# A minibinder against a Mucilaginibacter tetratricopeptide repeat protein

The starting design was a 65-residue, three-helix minibinder set against a largely helical tetratricopeptide repeat protein from Mucilaginibacter.

Target: MSRFNFMQDEMIINQFAEATTLALDKFYIDAAKQFEEISQSYPEHELADDAMFNAGMCYFHLNSFEHAIAVFEEVIEKYPDAQIHEFEGGNSYGKTAAKCHYAILNSYLGLSKFEDAEAQLAKLNLYPDAYELSPLGEKFSYEELGNKALQSFKKFEI

Starting binder: MDFFFQFIILFNKILRQIEEESDEDSSEDEILEKVVKKLKEALDDDDEDLVDYLIQYVILQFKRR

Predicted structure:
């Protein structure tokens, strides 16, 4: 392919990195706008699903849980077969849809909608090979993480 | 960061609850002590090393706010 296409690809990668830096610095509104621009302008790019997911996470951190859910549902609809991108230091593995259902589960807990959160377990059950590593290197499937979140929420009695 | 979704939710809800129950004379240390106690009760997890990690993370975040 032409040098021009490689330069556009580098531009998208750089924008993604800048948005990530904004999110790490807790500028979630600015980061969300940048991630959304990537997913909306370049929906076929290999980073588009990750960008859309990260926009959803920005809204999650802003406690905009209904908006976050809508974004995560859009990731599942548009990118049903997407794999989580593996990188050095990363700790999430498997289908992006699994991570989205887990994020939706926790977003419903943020809204204090326990029954809606609990309903996501059936979705997580569909992805037994998707998992995260804890900071101590321990492997947890997203279904296990969902169960832990529901149990902890019950103990808190919200 | 993503591993701790439920942790973020619990921490924020517990902190809000404790701050609403506290008077203006309450110290930051008193609020933190109550948050840590409530969080340990909610987690109720036999994985003591993971719980200790999560609690140290909470202490650092609270002191940086």
């Amino acid at each position: 392919m032409s040098r021009f296409n490689f330069m556009q690809d580098e531009m998208i990668i750089n924008q993604f990195a800048e948005a990530t830096t904004l999110a790490l610095d807790k500028f979630y509104i600015d980061a969300a706008k940048q991630f959304e621009e990537i997913s909306q302008s370049y929906p076929e790019h290999e980073l588009a699903d990750d960008a859309m997911f990260n926009a959803g996470m920005c809204y999650f951190h802003l406690n905009s849980f209904e908006h976050a859910i809508a974004v995560f549902e859009e990731v599942i609809e548009k990118y049903p077969d997407a794999q989580i991108h593996e990188f050095e230091g990363g700790n999430s593995y498997g289908k992006t849809a699994a991570k989205c259902h887990y994020a939706i589960l926790n977003s419903y807990l943020g809204l204090s909608k326990f029954e809606d959160a609990e309903a996501q377990l059936a979705k997580l059950n569909l992805y037994p090979d998707a998992y995260e590593l804890s900071p101590l290197g321990e492997k947890f499937s997203y279904e296990e993480l969902g169960n832990k979140a529901l149990q902890s929420f019950k103990k808190f009695e919200i | 960061m993503d591993f701790f979704f439920q942790f973020i939710i619990l921490f924020n809800k517990i902190l809000r609850q404790i701050e609403e129950e506290s008077d203006e004379d309450s110290s930051e240390d008193e609020i933190l002590e109550k948050v840590v106690k409530k969080l340990k009760e909610a987690l109720d997890d036999d994985d003591e090393d993971l719980v200790d990690y999560l609690i140290q993370y909470v202490i650092l975040q609270f002191k940086r706010r």

Helix 1 of the binder made most of the contacts, running from the target's Lys99 and Glu132, past a hydrophobic patch around Phe60, to Phe156. The acidic loop after helix 2 met the target's Lys148 and Lys155, and helix 3 rested near its Pro135.

All structures and changes in binding described here were computed, and none was checked by measurement. Each trial made replacements in the reference, meaning the best binder so far.

## Helix 1 and the hydrophobic patch

Trial 1 made I8F+K13L+K38L. The binder's Ile8 had touched target Phe60, Lys13 had hydrogen-bonded to target Gly110 and Ser112, and both Lys13 and Lys38 had lain against target Phe156. These replacements were predicted to disfavor binding strongly and were dropped. The variant could not be placed reliably on the target, so contacts offered no explanation.

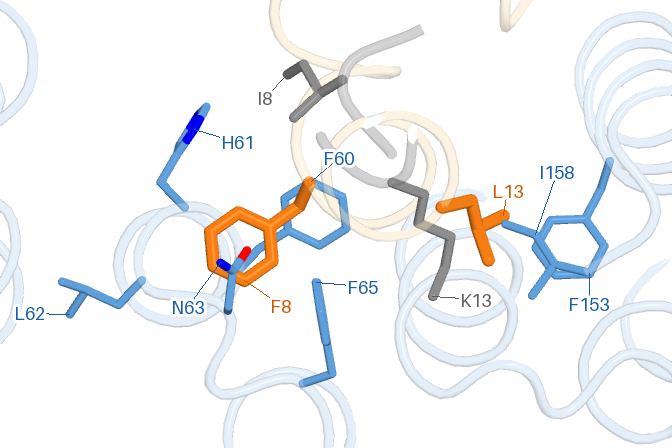
K13L and I8F laid onto the earlier pose near target Phe60, Phe65 and Phe153, with old side chains gray, new ones orange and target residues blue. These views use one predicted model apiece and draw its polar contacts as dashes; some don't hold up in repeat predictions, and the text doesn't count them.

Trial 2 made I9V+D49E. The binder's Ile9 had packed against target Phe60, Phe65, Leu109 and Gly110, while Asp49 had grazed target Leu136. The modelled grip tightened, and the variant became the reference. Val9 kept target Phe60 and Leu109 and reached Phe153, the binder's Phe5 gained target Phe60, and Glu49 stayed marginal. A smaller side chain at 9 may have let the helix settle, though neither replacement was tested alone.

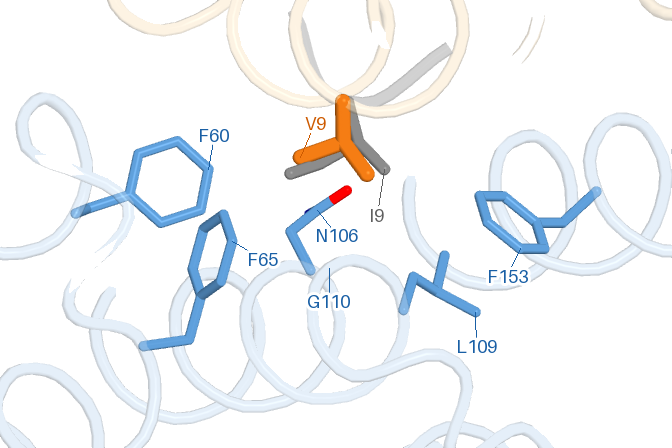
I9V among target Phe60, Phe65, Leu109 and Phe153.

Trial 3 made F5M alone, where the phenylalanine had sat among target Met57, Phe60, Tyr102, Ala103 and Asn106. The complex was predicted to be far more stable, and Met5 was carried forward. It touched the same residues, while the binder's Phe3 and Phe4 exchanged some partners. A slender, flexible side chain probably fitted this pocket with less strain than a rigid ring.

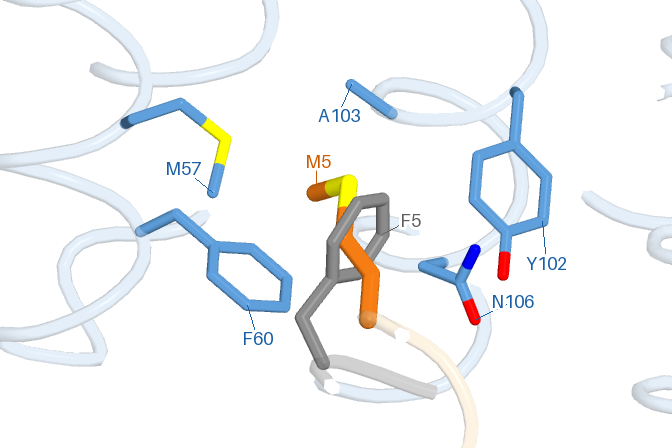
F5M beside target Met57, Phe60, Tyr102 and Asn106.

## The amino-terminal end and the flanks

Trial 4 made D2A+A42I+Q61E. In the reference, binder Asp2 had hydrogen-bonded to target His61, the backbone of Ala42 had bonded to target Ser152, and Gln61 had skimmed target Lys26. Predicted affinity was higher, and all three were kept. Ala2 nestled against target Lys99 and Tyr102, with a backbone hydrogen bond to Glu132. Ile42 covered target Ser152, Lys155 and Phe156, and Glu61 formed a salt bridge with target Lys26. Removing an acid near Glu132, adding nonpolar contact and pairing charges could each have helped.

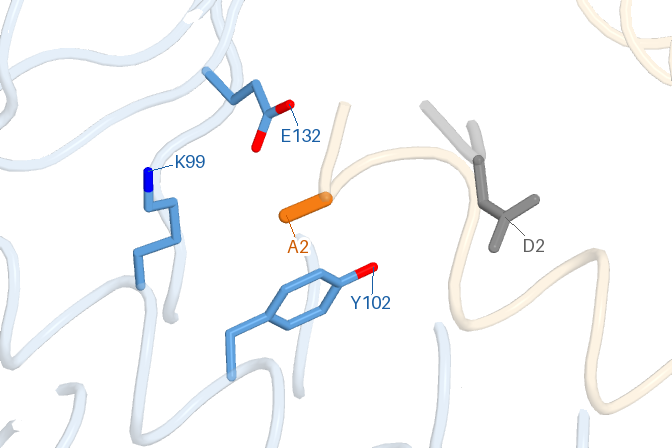
D2A near target Lys99, Tyr102 and Glu132, with the old binder laid onto the new pose.

Trial 5 made M1Q+A2V+M5A. The binder's Met1 had touched target Asn91, Ala2 had met target Lys99 and Tyr102, and Met5 had filled its pocket as far as target Phe72. The variant was expected to hold about as tightly as the reference, which stayed. Gln1 bonded to the backbone of target Leu133, and Ala5 retained only target Phe60 and Asn106. Val2 spread onto target Phe53 and Met57, perhaps making up for the emptier pocket.

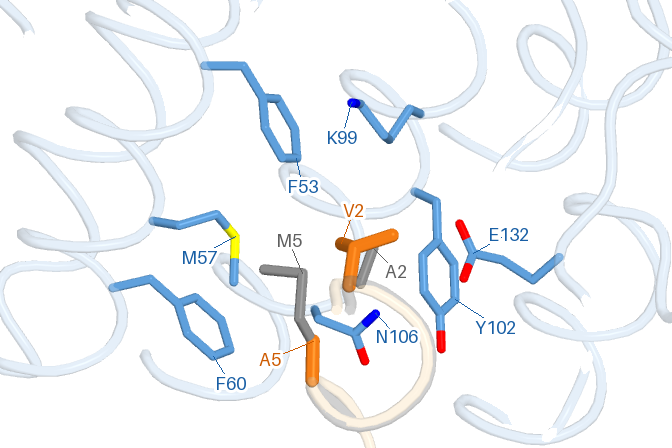
A2V and M5A with target Phe53, Met57, Phe60 and Tyr102.

Trial 6 made M1Q+K13A. Binder Met1 had rested on target Asn91, while Lys13 had bonded to target Gly110 and Ser112 and lain across Phe153 and Phe156. The pair had a neutral predicted influence and was not kept. Gln1 only brushed target Glu132, and Ala13 retained just target Phe156. The lysine's hydrogen bonds seemed dispensable, so their loss alone was unlikely to explain trial 1.

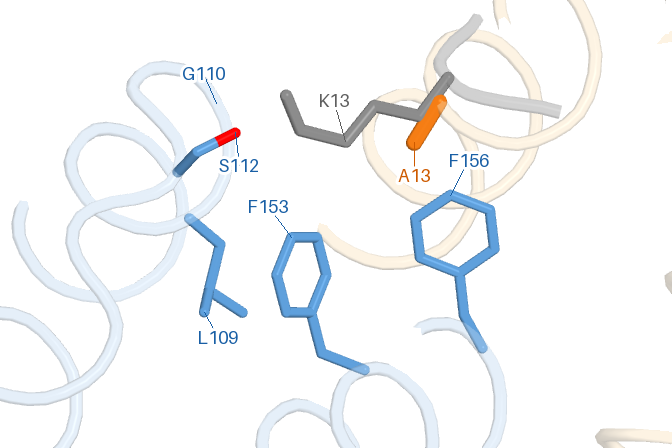
K13A near target Gly110, Ser112 and Phe156.

## Along helix 1, from Glu132 to Phe156

Trial 7 made L10K+E49S+R65K. The binder's Leu10 had packed against target Phe156 and Glu49 against target Leu136, while Arg65 had hardly reached target Lys26. The computed grip loosened, and the reference stood. Lys10 left Phe156 to bond with target Ser152, Ser49 scarcely met Leu136, and Lys65 had no lasting partner. A charge beside the aromatic ring was a plausible cause, though not an isolated one.

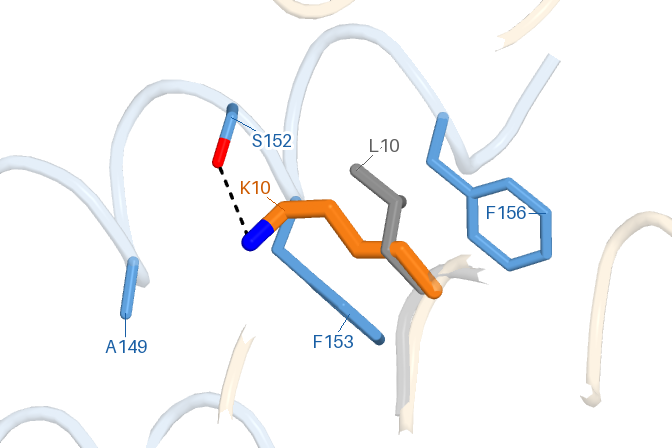
L10K beside target Ser152 and Phe156.

Trial 8 made A2N+F3Q+Q6T. Binder Ala2 had touched target Lys99 and Tyr102, and Phe3 had spanned target Glu132, Ser134, Pro135, Phe140 and Leu145. Binder Gln6 had bonded to target Tyr102, Asn106 and the backbone of Leu145 and Ala149. The complex was predicted to be less stable, and the variant was discarded. Asn2 bonded to Glu132, but Gln3 lost Pro135 and Phe140, and the shorter Thr6 missed the backbone of Leu145 and Ala149. New polar contacts apparently did not repay the lost packing and reach.

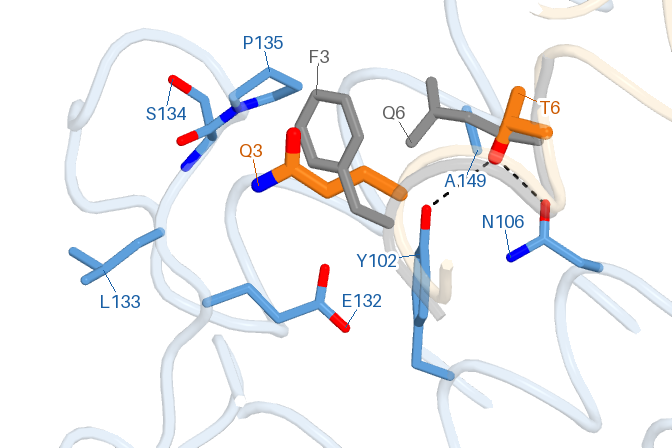
F3Q and Q6T with target Tyr102, Asn106, Ser134 and Pro135.

Trial 9 made M1Q+F7Y+I14V+Q17K. The binder's Met1 had touched target Asn91, Phe7 had touched target Lys148, and Ile14 and Gln17 had flanked target Phe156. Modelled affinity rose, and this became the reference. Gln1 added hydrogen bonds to target Glu132 and the Leu133 backbone, Tyr7 had no persistent contact, and Val14 and Lys17 stayed on Phe156. The new bonds were the most visible change, but M1Q had also appeared in two neutral trials.

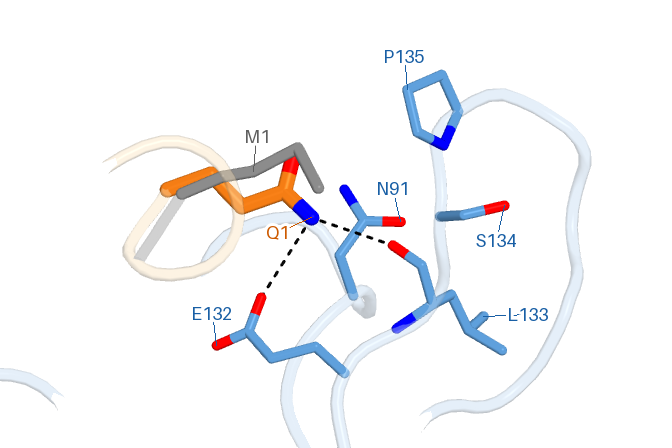
M1Q near target Asn91, Glu132 and Leu133.

Trial 10 made Q1M alone, reverting the glutamine that had touched target Asn91 and bonded to Glu132 and Leu133. The binder was predicted to grip about as tightly as before, so Gln1 stayed. Met1 kept only Asn91, and binder Ala2 regained its backbone bond to Glu132. The gain in trial 9 therefore probably lay among the other replacements, whose contacts did not explain it.

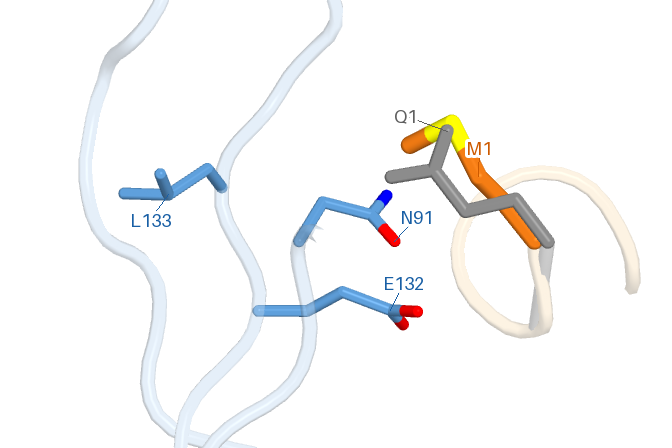
Q1M beside target Asn91, Glu132 and Leu133.

Trial 11 made A2H+V9M. Binder Ala2 had sat against target Lys99 and Tyr102, and Val9 against target Phe60, Leu109 and Gly110. The pair was computed to disfavor binding and was dropped. His2 left its old partners for target Phe53, Ser92 and Glu132, while both Met9 and binder Ile8 lost target Phe60. Larger side chains at either site may have displaced the helix.

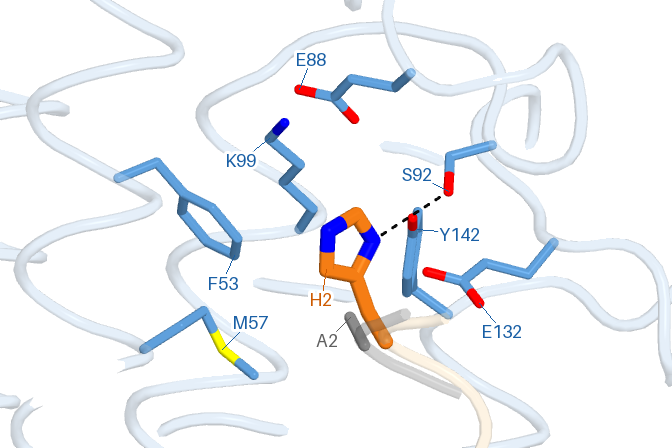
A2H among target Phe53, Ser92, Lys99 and Glu132.

Trial 12 made K13A+R65Q. The binder's Lys13 had bonded to target Gly110 and Ser112 and touched Phe156, while Arg65 had grazed target Lys26. The predicted grip neither tightened nor loosened, leaving the reference in place. Ala13 again kept only Phe156, and Gln65 found no stable partner. As in trial 6, binder Val9 picked up target Asn106, possibly offsetting the loss.

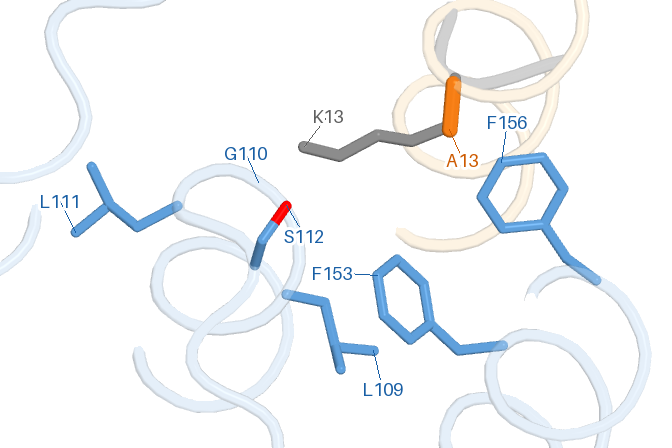
K13A with target Gly110, Ser112 and Phe156.

## The acidic loop and the surface around Ser152

Trial 13 made D46Y+Y53M. Binder Asp46 had formed a salt bridge with target Lys148, and Tyr53 had rested on target Pro135. The modelled complex was about as stable as before, and neither was adopted. Tyr46 only skimmed the target, and binder Asp45 lost its bridge to target Lys155, but Met53 added target Leu136. Either that packing compensated or these peripheral ion pairs were worth little.

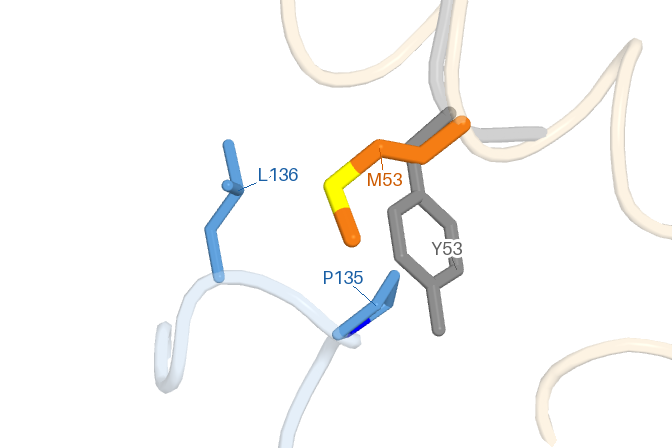
Y53M against target Pro135 and Leu136.

Trial 14 made Q1S+L10A. The binder's Gln1 had engaged target Asn91, Glu132 and Leu133, and Leu10 had covered target Ser152 and Phe156. Predicted affinity was essentially unchanged, and the reference remained. Ser1 kept a bond to Glu132, while Ala10 made no steady contact. The leucine's packing thus appeared expendable.

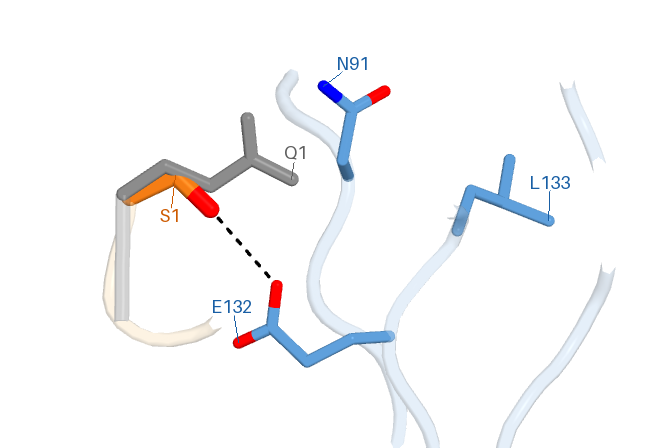
Q1S near target Asn91, Glu132 and Leu133.

Trial 15 made L10N alone, again replacing the leucine on target Ser152 and Phe156. The binder was expected to hold more loosely, so Leu10 stayed. Asn10 hardly touched Ser152, and binder Ile42 lost its backbone bond to target Lys155. Since similar losses had been tolerated with alanine, the likelier cost was a polar group shielded from water without a good partner.

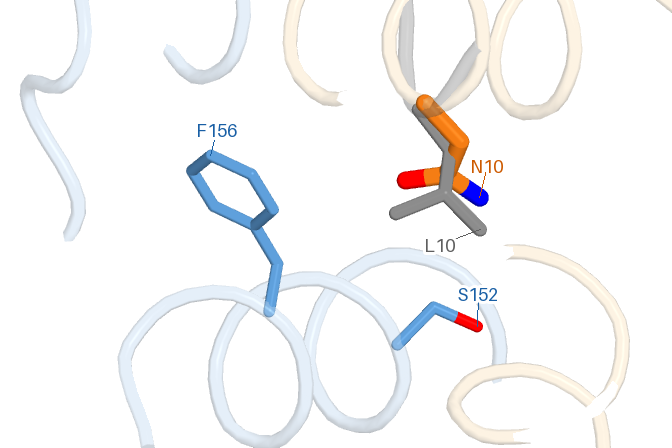
L10N beside target Ser152 and Phe156.

Trial 16 made Q6L+L10E+D44S. Binder Gln6 had bonded to target Tyr102, Asn106, Leu145 and Ala149, Leu10 had covered target Ser152 and Phe156, and Asp44 had paired with target Lys155. The set was predicted to disfavor binding heavily and was rejected. Leu6 kept only its backbone bond to Asn106 and some packing, Glu10 left Phe156 and bonded to the backbone of target Phe153, and Ser44 lost the salt bridge. A poorly solvated charge at 10 may have compounded the missing bonds at 6.

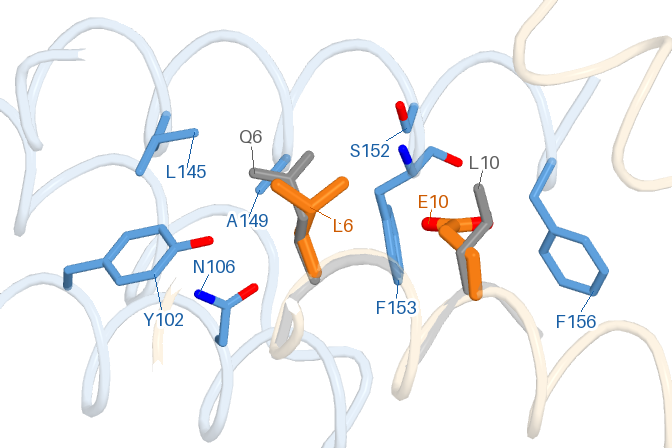
Q6L and L10E with target Tyr102, Asn106, Ser152 and Phe153.

Trial 17 made L43D+D44G. The binder's Leu43 had brushed target Ser152, and Asp44 had paired with target Lys155. The computed grip was about the same, and the reference was retained. Gly44 lost contact, but Asp43 bridged to target Lys148 and bonded to Ser152. One ion pair seemed to stand in for another.

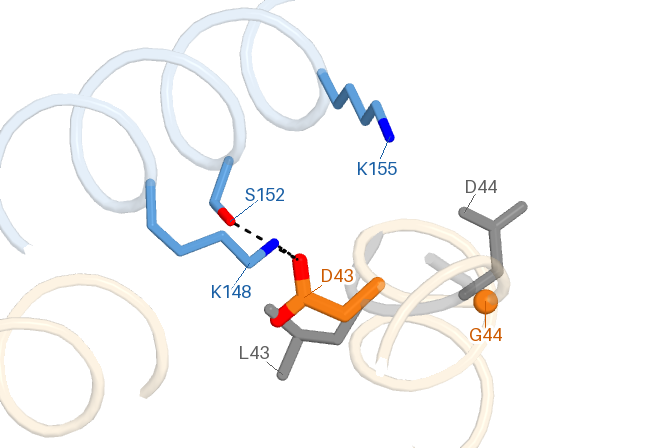
L43D and D44G near target Lys148, Ser152 and Lys155.

Trial 18 made F4H+Q6R+I8V+E49A. Binder Phe4 had touched target Pro135, Ile8 target Phe60 and Glu49 target Leu136, while Gln6 had bonded to target Tyr102, Asn106, Leu145 and Ala149. The complex was predicted to be about equally stable, so the reference stayed. His4 and Ala49 made only glancing contact, and Val8 kept Phe60. Arg6 bonded to target Ser152 and the Lys148 backbone, perhaps making up for the glutamine's bonds despite the nearby positive charge.

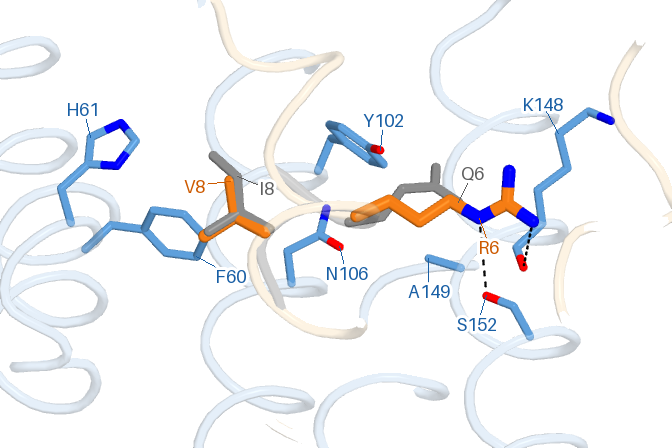
Q6R and I8V with target Phe60, Tyr102, Lys148 and Ser152.

## The whole interface

The best design came from trial 9 and carried the replacements of trials 2, 3, 4 and 9. It was predicted to bind far better than the start, with a confidently modelled interface.

Final binder: QAFFMQYIVLFNKVLRKIEEESDEDSSEDEILEKVVKKLKEILDDDDEELVDYLIQYVILEFKRR

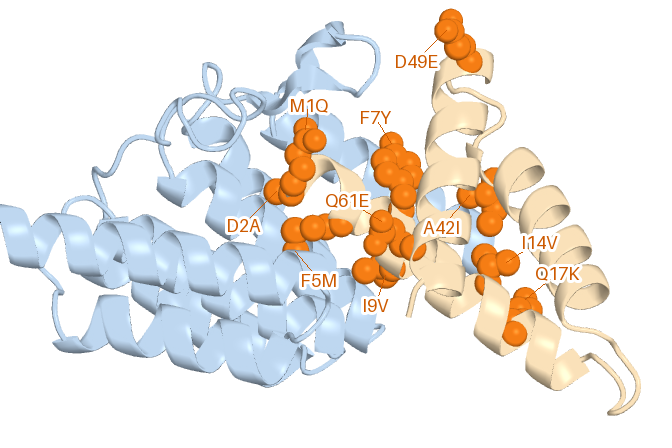
The final complex, with the target pale blue, the binder pale orange and side chains differing from the start as orange spheres.

The predictions favored an interface carried by binder helix 1, with hydrophobic side chains of modest bulk. The clearest preference was methionine over phenylalanine at 5, beside target Met57 and Phe60. Evidence from combined replacements pointed to a small nonpolar residue at 2, phenylalanine at 3 against target Pro135 and Phe140, a long hydrogen-bond donor at 6, isoleucine or valine at 8, and valine at 9. Position 10, facing target Ser152 and Phe156, did best when nonpolar.

On the flanks, the favored design placed binder Ile42 on target Phe156 and acidic residues opposite target Lys26, Lys148 and Lys155, although individual loop salt bridges seemed replaceable. Binder position 1 was permissive, and 13 accepted alanine. The predictions argued against polar or charged residues at 10 and, less certainly, against polar residues at 2 and 3, threonine or leucine at 6, and added bulk at 8 or 9.